# Nanobody mutations against a GTP-eEF1A C-terminal domain-containing protein

The target is a GTP-eEF1A C-terminal domain-containing protein from Panarthropoda.

Target sequence: MVQVGDKVLVQPQNEGALIKALSIDDVSVQKCFSRIVVFNIKLPITKGYSVVLHHQSLVEQAVITKLVAQLHKSSGEVVKKRPRCLVRNSNAVVELETSRPVCMELYRDVKELGRFMLRVGGVTIAAGLVTQIF

Starting nanobody binder (numbered sequentially, not by an antibody scheme): QVQLQESGGGLVQAGGSLRLSCAVSGSGFTIDVVDWYRQAPGKQRELVASLNNVDITKYADSVKGRFTITRDNAKNTVYLQMNSLKPEDTAVYYCHASLYRRSSILETYHYWGQGTQVTVSS

The predicted pose of the binder on its target:
């Protein structure tokens, strides 16, 4: 099945800029819950950890404002609510807040607009999916 | 292999109550979010209530204070308690679940139930 893009093409001219403007109008997200996989990091992640969110071609400053849950590595079940930190190779649910509203969607609705990477100092520290938007 | 089965619908008089159930069957998954949607004749399907795996809920404005979503983890079942029912609550109610598997935590799968009719008479 060929999906005609997750976005409606409105104008062919200057398509990239117009699409970006329409995405901002459609969904502007500043705070969300996300399911993440934490990579091999040296220092544990704590509440208030500053990151750079990479989503499509967008790059935006963000903060991990809540550590919502730690997920069991083998079962994926919620093991602990409100953990104090996230260590390397953890699976977790976090709350993210970007410095400005960004164009994002629930992953279940639009995969390409709900997927992201988190980076610190040029190093990718986590990958994630948007699971809820406020 | 994953299936959602709604139950608990029926005919009730205005002001009455019903409790809908959504049983999620299958193995090897974790429920991320369970939603209840409804669709009245001639209208679009709308979100009614949502519950995630850390017990955060969301409700449509039209049902706040009257409907309550809860879950029983041991039974993989989610409930929608509907109180103070009105004729405008008449619709087919659908359960929708988002889930993930341990081997695919950076993936989401989702499923719909077949629906259960709720009819509220005046």
């Amino acid at each position: 099945m060929v999906q005609v893009g997750d976005k409606v093409l409105v104008q062919p001219q200057n398509e990239g800029a117009l699409i970006k403007a329409l995405s901002i109008d459609d969904v502007s997200v500043q705070k969300c819950f996300s399911r993440i996989v934490v990579f091999n990091i040296k220092l544990p992640i704590t509440k208030g950890y500053s990151v750079v969110l990479h989503h499509q071609s967008l790059v935006e400053q963000a903060v991990i404002t809540k550590l919502v849950a730690q997920l069991h590595k083998s079962s994926g079940e919620v093991v602990k609510k409100r953990p104090r930190c996230l260590v390397r190779n953890s699976n977790a649910v976090v709350e993210l807040e970007t410095s400005r509203p960004v164009c994002m969607e629930l992953y279940r609705d639009v995969k390409e607009l709900g997927r992201f990477m988190l980076r610190v100092g040029g190093v990718t520290i986590a990958a994630g999916l948007v699971t809820q938007i406020f | 292999q994953v299936q959602l089965q709604e139950s608990g619908g029926g005919l009730v008089q205005a002001g009455g109550s019903l409790r809908l159930s959504c049983a999620v069957s299958g193995s090897g998954f974790t429920i991320d979010v369970v939603d209840w949607y409804r669709q009245a004749p001639g209208k679009q399907r709308e979100l009614v209530a949502s519950l995630n795996n850390v017990d955060i809920t969301k409700y449509a404005d039209s049902v706040k204070g009257r409907f309550t979503i809860t879950r029983d983890n041991a039974k993989n079942t989610v409930y929608l308690q509907m109180n103070s029912l009105k004729p405008e609550d008449t619709a087919v109610y659908y359960c929708h679940a988002s889930l993930y598997r341990r081997s695919s935590i950076l993936e989401t799968y989702h499923y719909w139930g077949q629906g259960t009719q709720v009819t509220v008479s005046s």

All structures and binding outcomes here are predictions from a modeled interface, not measurements.

## CDR3 and its neighboring loops

Step 1 makes D32->E and Y100->W in the binder. D32 forms a salt bridge with target R35, while Y100 rests against target R35 and G76 and hydrogen-bonds to the G76 backbone. Predicted affinity turns out much lower. The variant cannot be placed reliably, perhaps because the site around target R35 needs an exact fit.

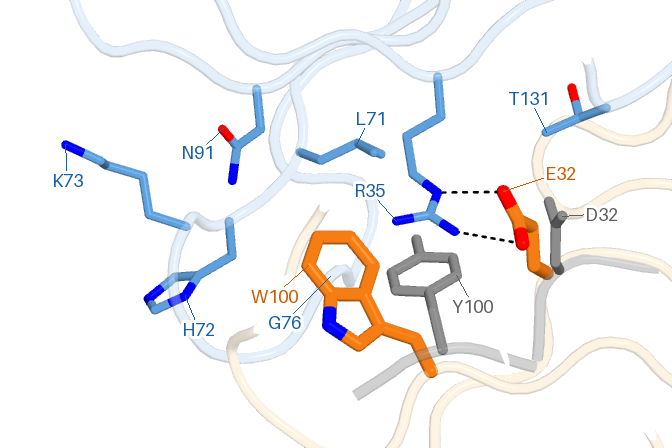
Y100->W and D32->E near target R35, L71 and G76, with old side chains gray, new ones orange and target residues blue. These views use one predicted model apiece and draw its polar contacts as dashes; the text counts only contacts that most of the models share.

Step 2 makes H96->E and L106->F in CDR3. H96 leans on target R108, and L106 on target V37, A127 and G128. The pair leaves an about equally good binder in the model and is not kept. F106 also reaches target I36 and L129, but E96 only grazes R108, and binder E107 loses hydrogen bonds to target R35 and Y107. Gains and losses may cancel.

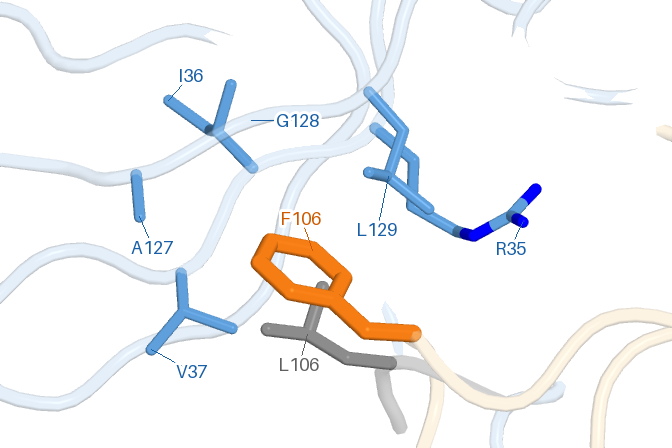
L106->F beside target I36, V37, A127, G128 and L129.

Step 3 combines I56->V, at a CDR2 contact with target F33, and Y100->F, at the hydrogen bond to target G76. The predicted effect on binding is strongly unfavorable. No dependable complex emerges. Phenylalanine lacks tyrosine's hydroxyl, a plausible cause, though the shorter V56 may contribute.

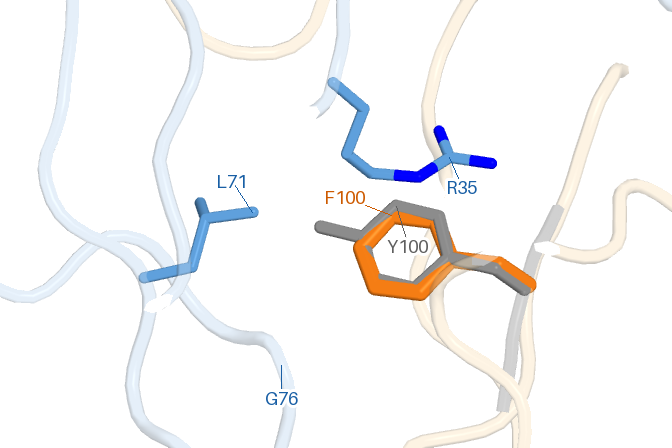
Y100->F beside target R35, L71 and G76.

Step 4 makes H96->D opposite target R108 and repeats L106->F over target V37, A127 and G128. Predicted recognition roughly equals that of the working design, which stays unchanged. D96 forms a salt bridge with R108, and F106 again spreads to target I36 and L129. Binder R102 takes over target E77 from binder T30 but leaves target S74. The added contacts bring no evident net gain.

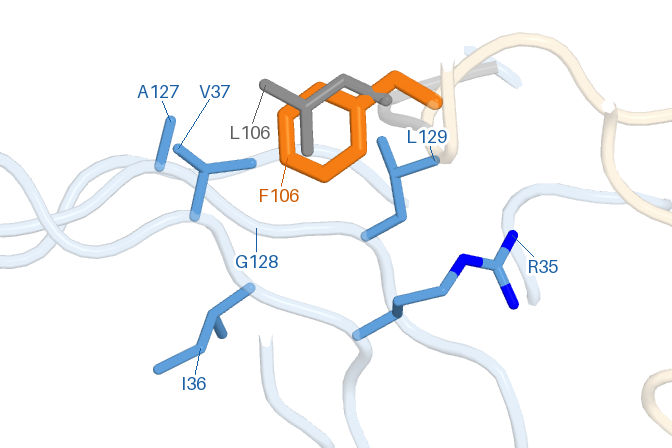
L106->F against target R35, I36, V37 and L129.

## CDR2 and the base of CDR3

Step 5 makes V54->I and H110->W. V54 touches target V68 and V78, while H110 only brushes target R108. Applied to the working design, the pair is predicted to favor binding, and both mutations are carried forward. The binder settles differently: I54 keeps valine's partners, W110 lies against target V110 and K111, and binder L106 adds target R115 and L129. Greater nonpolar burial probably outweighs the lost salt bridge between binder D35 and target R108.

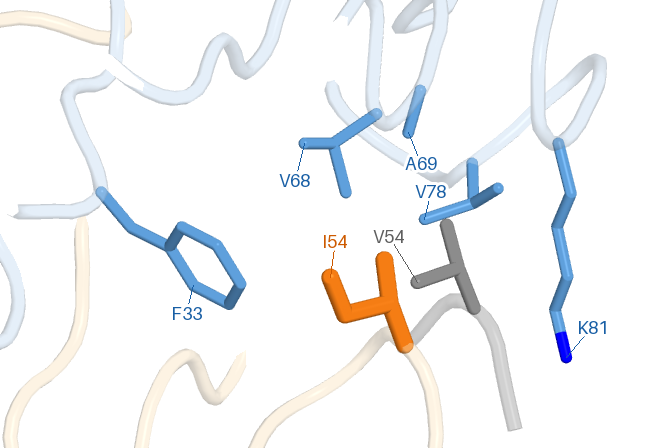
V54->I among target F33, V68 and V78.

## The CDR3 tip and CDR1

Step 6 makes S103->A and I105->R. S103 has no lasting partner, whereas I105 nestles against target R35, V37 and N91, its backbone hydrogen-bonded to R35. Computed affinity turns out far lower. The binding mode becomes uncertain. A positive charge beside target R35, in place of a hydrophobic group, is the likelier cause.

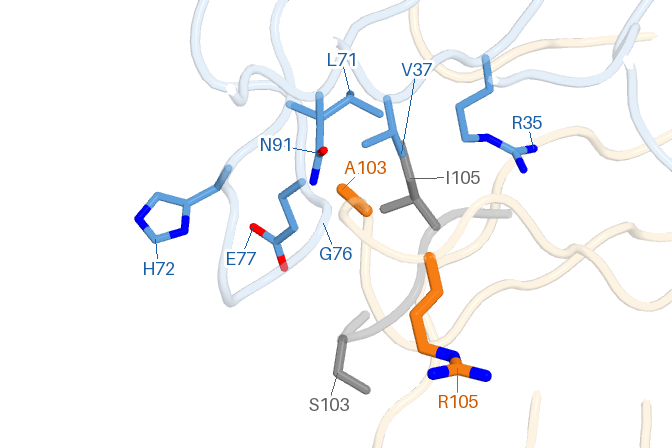
I105->R and S103->A, overlaid on the earlier pose near target R35, V37 and N91.

Step 7 pairs R102->Q with L106->F. R102 touches target S75, and L106 covers target V37, R115 and A127 through L129. These changes leave a much weaker predicted binder, with no trustworthy placement. Suspicion falls on losing the arginine, since F106 is tolerated in steps 2 and 4, but the working design has changed since then.

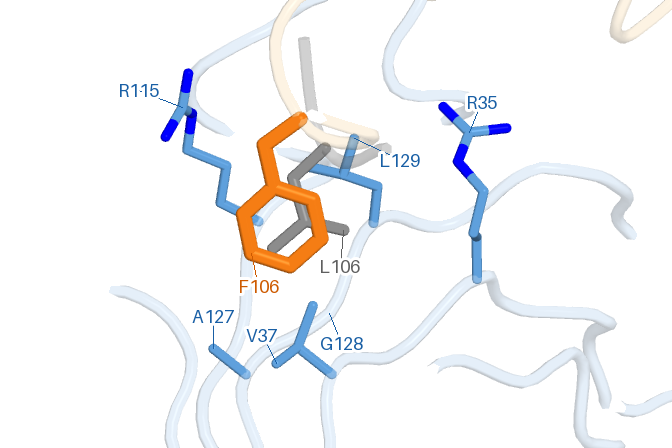
L106->F beside target V37, R115 and L129.

Step 8 makes T30->V and T108->S. T30 hydrogen-bonds to the backbone of target S75, and T108 to target R35. The modeled effect on binding is favorable, and both mutations join the working design. In an adjusted pose, V30 rests on target G76 and S108 still bonds to R35. Binder R102 now engages the S75 backbone and target E77, while binder D35 pairs with target K20. Removing the hydroxyl at position 30 may free S75 for R102.

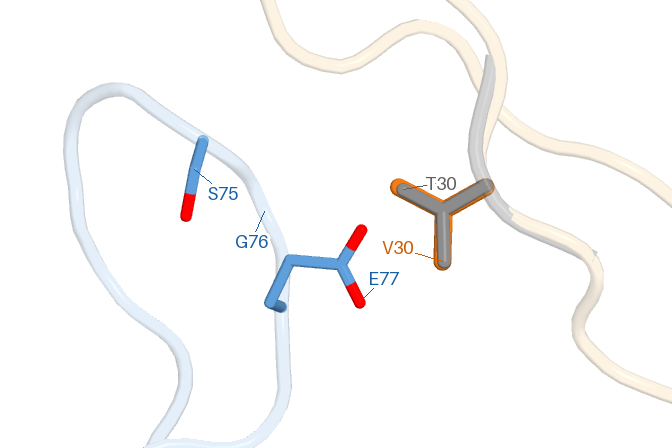
T30->V near target S75, G76 and E77, with the old binder overlaid on the new pose.

Step 9 makes D35->R and Y111->E. D35 forms a salt bridge with target K20, and Y111 has no steady partner. Predicted recognition is poorer than in the working design. The new arginine merely skims target Y107, E111 finds no partner, and the repositioned binder's L106 loses target I36 and L129. Charge reversal opposite a lysine is a likely cause.

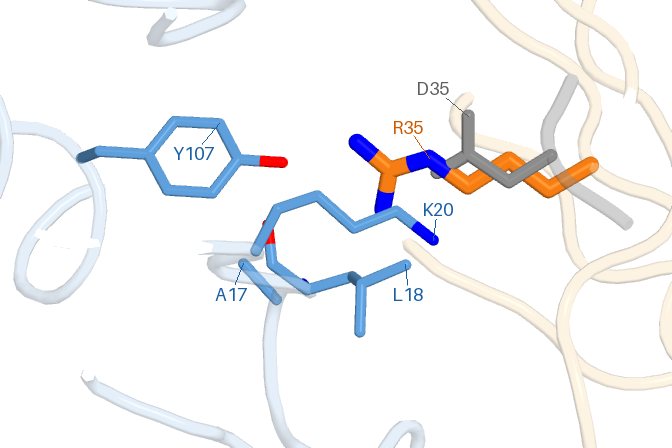
D35->R near target K20 and Y107.

## CDR2 and the surface around target V68

Step 10 makes I54->T and D55->N. I54 now sits against target F33 and V68, and D55 pairs with target K81. Together the mutations disfavor binding in the model. Both new residues make only glancing contact, and the binder moves. Losing hydrophobic bulk and a complementary charge probably loosens CDR2.

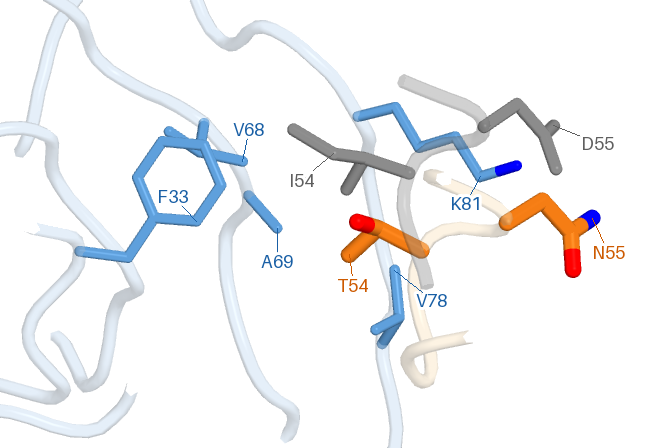
I54->T and D55->N near target F33, V68 and K81.

Step 11 makes I54->Q, at the same contact with target F33 and V68, and Y111->N, at a position with no regular partner. Expected affinity turns out much lower. Q54 retains only V68, N111 stays unengaged, and binder V30 and L106 lose target G76 and L129, respectively. A polar amide likely suits this patch poorly, though the contacts do not fully explain so large a drop.

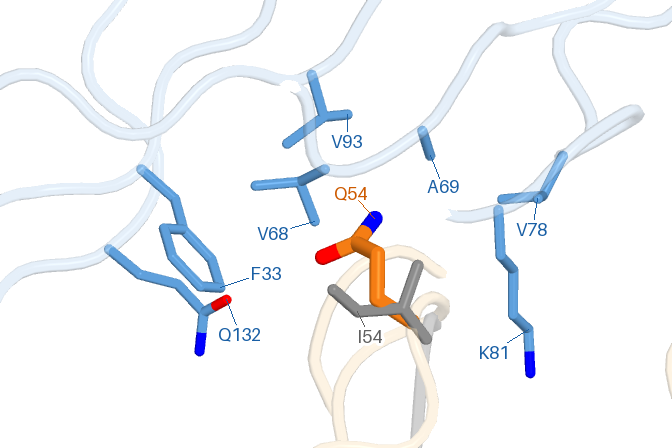
Q54 replacing I54 near target F33, V68 and V78.

Step 12 makes D32->S, at the salt bridge with target R35, and K58->R, at a CDR2 position with no persistent contact. The result is a far weaker predicted binder, whose placement is unresolved. Together with step 1, this suggests that both the charge and the length of aspartate matter, though neither step changes D32 alone.

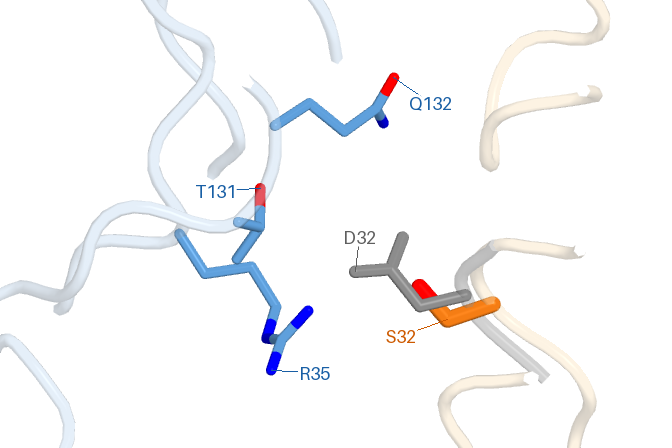
D32->S, overlaid on the earlier pose near target R35, T131 and Q132.

Step 13 makes I54->R, facing target F33 and V68, and Y109->H, where tyrosine grazes target D6 and Q13. The computed effect on binding is strongly unfavorable. No reliable complex forms in the model. Arginine may fit poorly on a hydrophobic patch bordered by target K81 and R82.

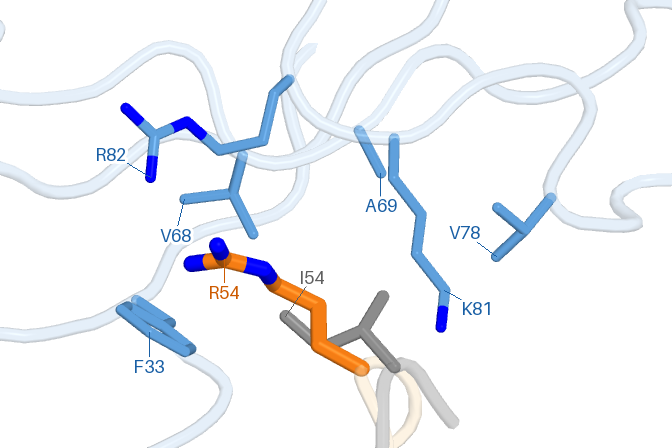
I54->R, overlaid on the earlier pose near target F33, V68, K81 and R82.

Step 14 makes N53->I and S108->T, the latter restoring the starting residue. N53 lightly touches target V78, and S108 hydrogen-bonds to target R35. Predicted recognition improves over the working design, and both mutations are kept. I53 fits against target V78 and V93, while T108 trades the hydrogen bond for contact with target L129. Binder I54 gains a backbone hydrogen bond to target K81, and binder Y100 reaches target L71. Better hydrophobic coverage is the probable reason.

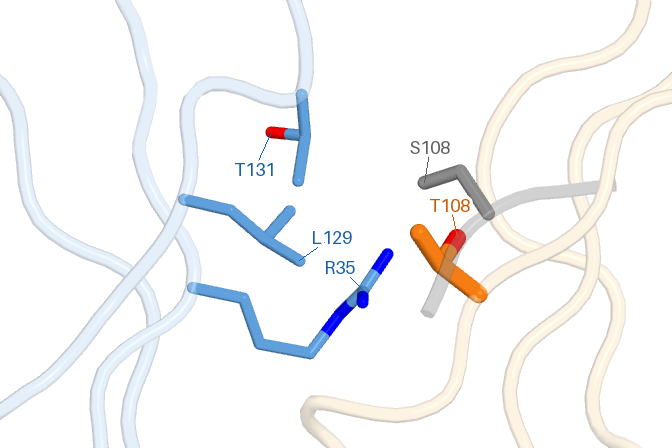
S108->T near target R35, L129 and T131.

## The C-terminal side of CDR3

Step 15 makes I105->L and Y111->W. I105 contacts target R35, V37 and N91, and Y111 brushes target V8 and L9. Applied to the working design, the pair is predicted to disfavor binding strongly. L105 keeps the same partners and W111 meets target L9 and Q11, but the binder moves, separating its Y100 from target L71 and its L106 from target R115. The contacts do not readily account for the size of the loss.

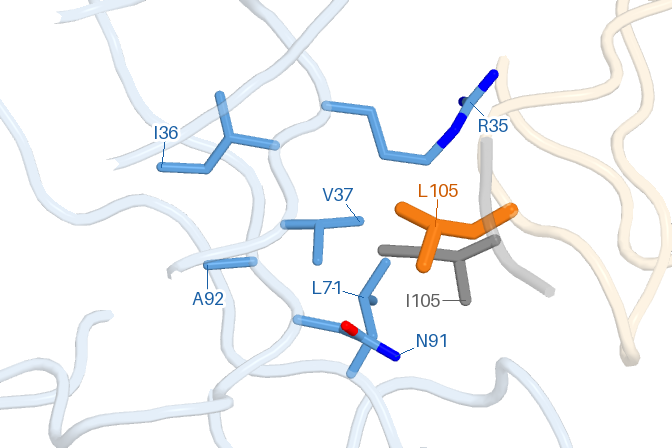
I105->L beside target R35, V37 and N91.

Step 16 makes H96->T and W110->I. H96 now has no stable partner, and W110 leans on target Y107. Modeled affinity turns out lower. T96 remains unengaged and I110 meets target R108 instead. The reoriented binder gains polar contacts with R108 but loses the hydrogen bond from its I54 to target K81, along with contacts to target L71 and R115. The large indole may help hold the earlier orientation.

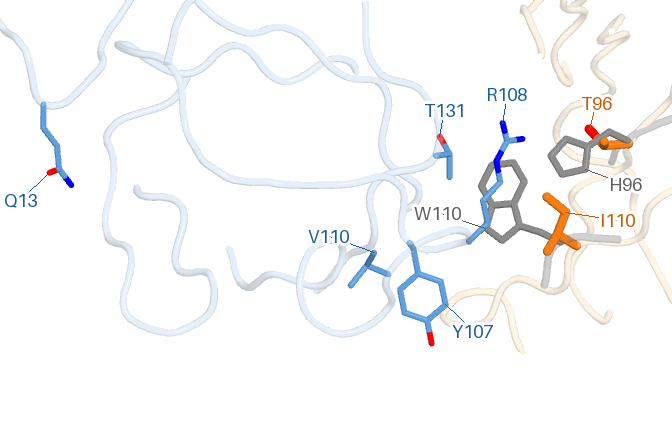
W110->I and H96->T near target Y107, R108 and V110.

Step 17 restores starting residues with V30->T and W110->H. V30 rests on target G76, and W110 on target Y107. The pair leaves a weaker binder in the prediction. T30 hydrogen-bonds to the G76 backbone, and the binder turns so that its H110, D35, H96 and S98 engage target R108. Binder R102 loses its polar links to target S75 and E77. As in step 16, contacts with R108 apparently do not repay the losses elsewhere.

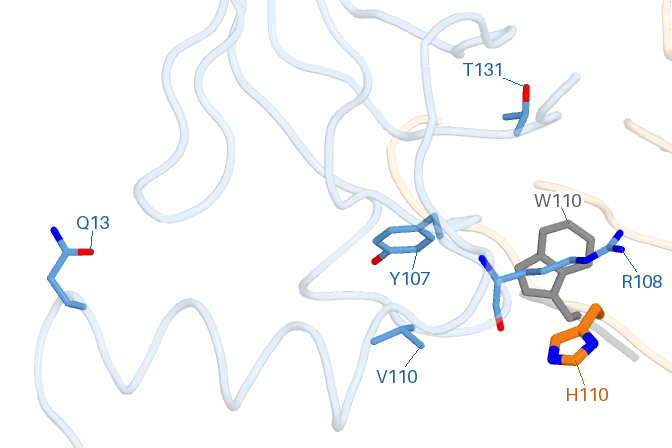
W110->H near target Y107, R108 and V110.

## What the target asks of a binder

The best design comes from step 14. It carries T30->V, N53->I, V54->I and H110->W and is predicted to bind far better than the start, with a confidently modeled interface.

Final sequence: QVQLQESGGGLVQAGGSLRLSCAVSGSGFVIDVVDWYRQAPGKQRELVASLNIIDITKYADSVKGRFTITRDNAKNTVYLQMNSLKPEDTAVYYCHASLYRRSSILETYWYWGQGTQVTVSS

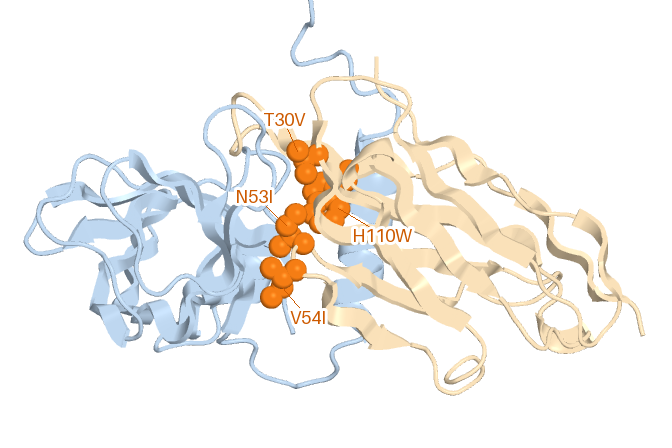
The final complex, with the target pale blue, the binder pale orange and side chains that differ from the start as orange spheres.

Every step changes two residues, so preferences at single positions are inferences. The predictions favor keeping binder D32, Y100 and I105 around target R35, and binder R102 against target S75 and E77. They favor acidic side chains at binder positions 35 and 55, opposite target K20 and K81.

The favored nonpolar residues in the binder are isoleucines at 53 and 54, over target V68, V78 and V93, valine at 30 against target G76, and tryptophan at 110 against target Y107. Binder L106 covers target V37 and A127 through L129, and phenylalanine offers no evident advantage there.

The predictions argue against polar or basic residues at binder position 54, a positive charge at 35 or 105, smaller side chains at 110, and even conservative changes at 32, 100 or 105. Every variant that replaces binder Y111 also fares worse, although that residue makes little contact. Added contacts with target R108 bring no predicted net gain.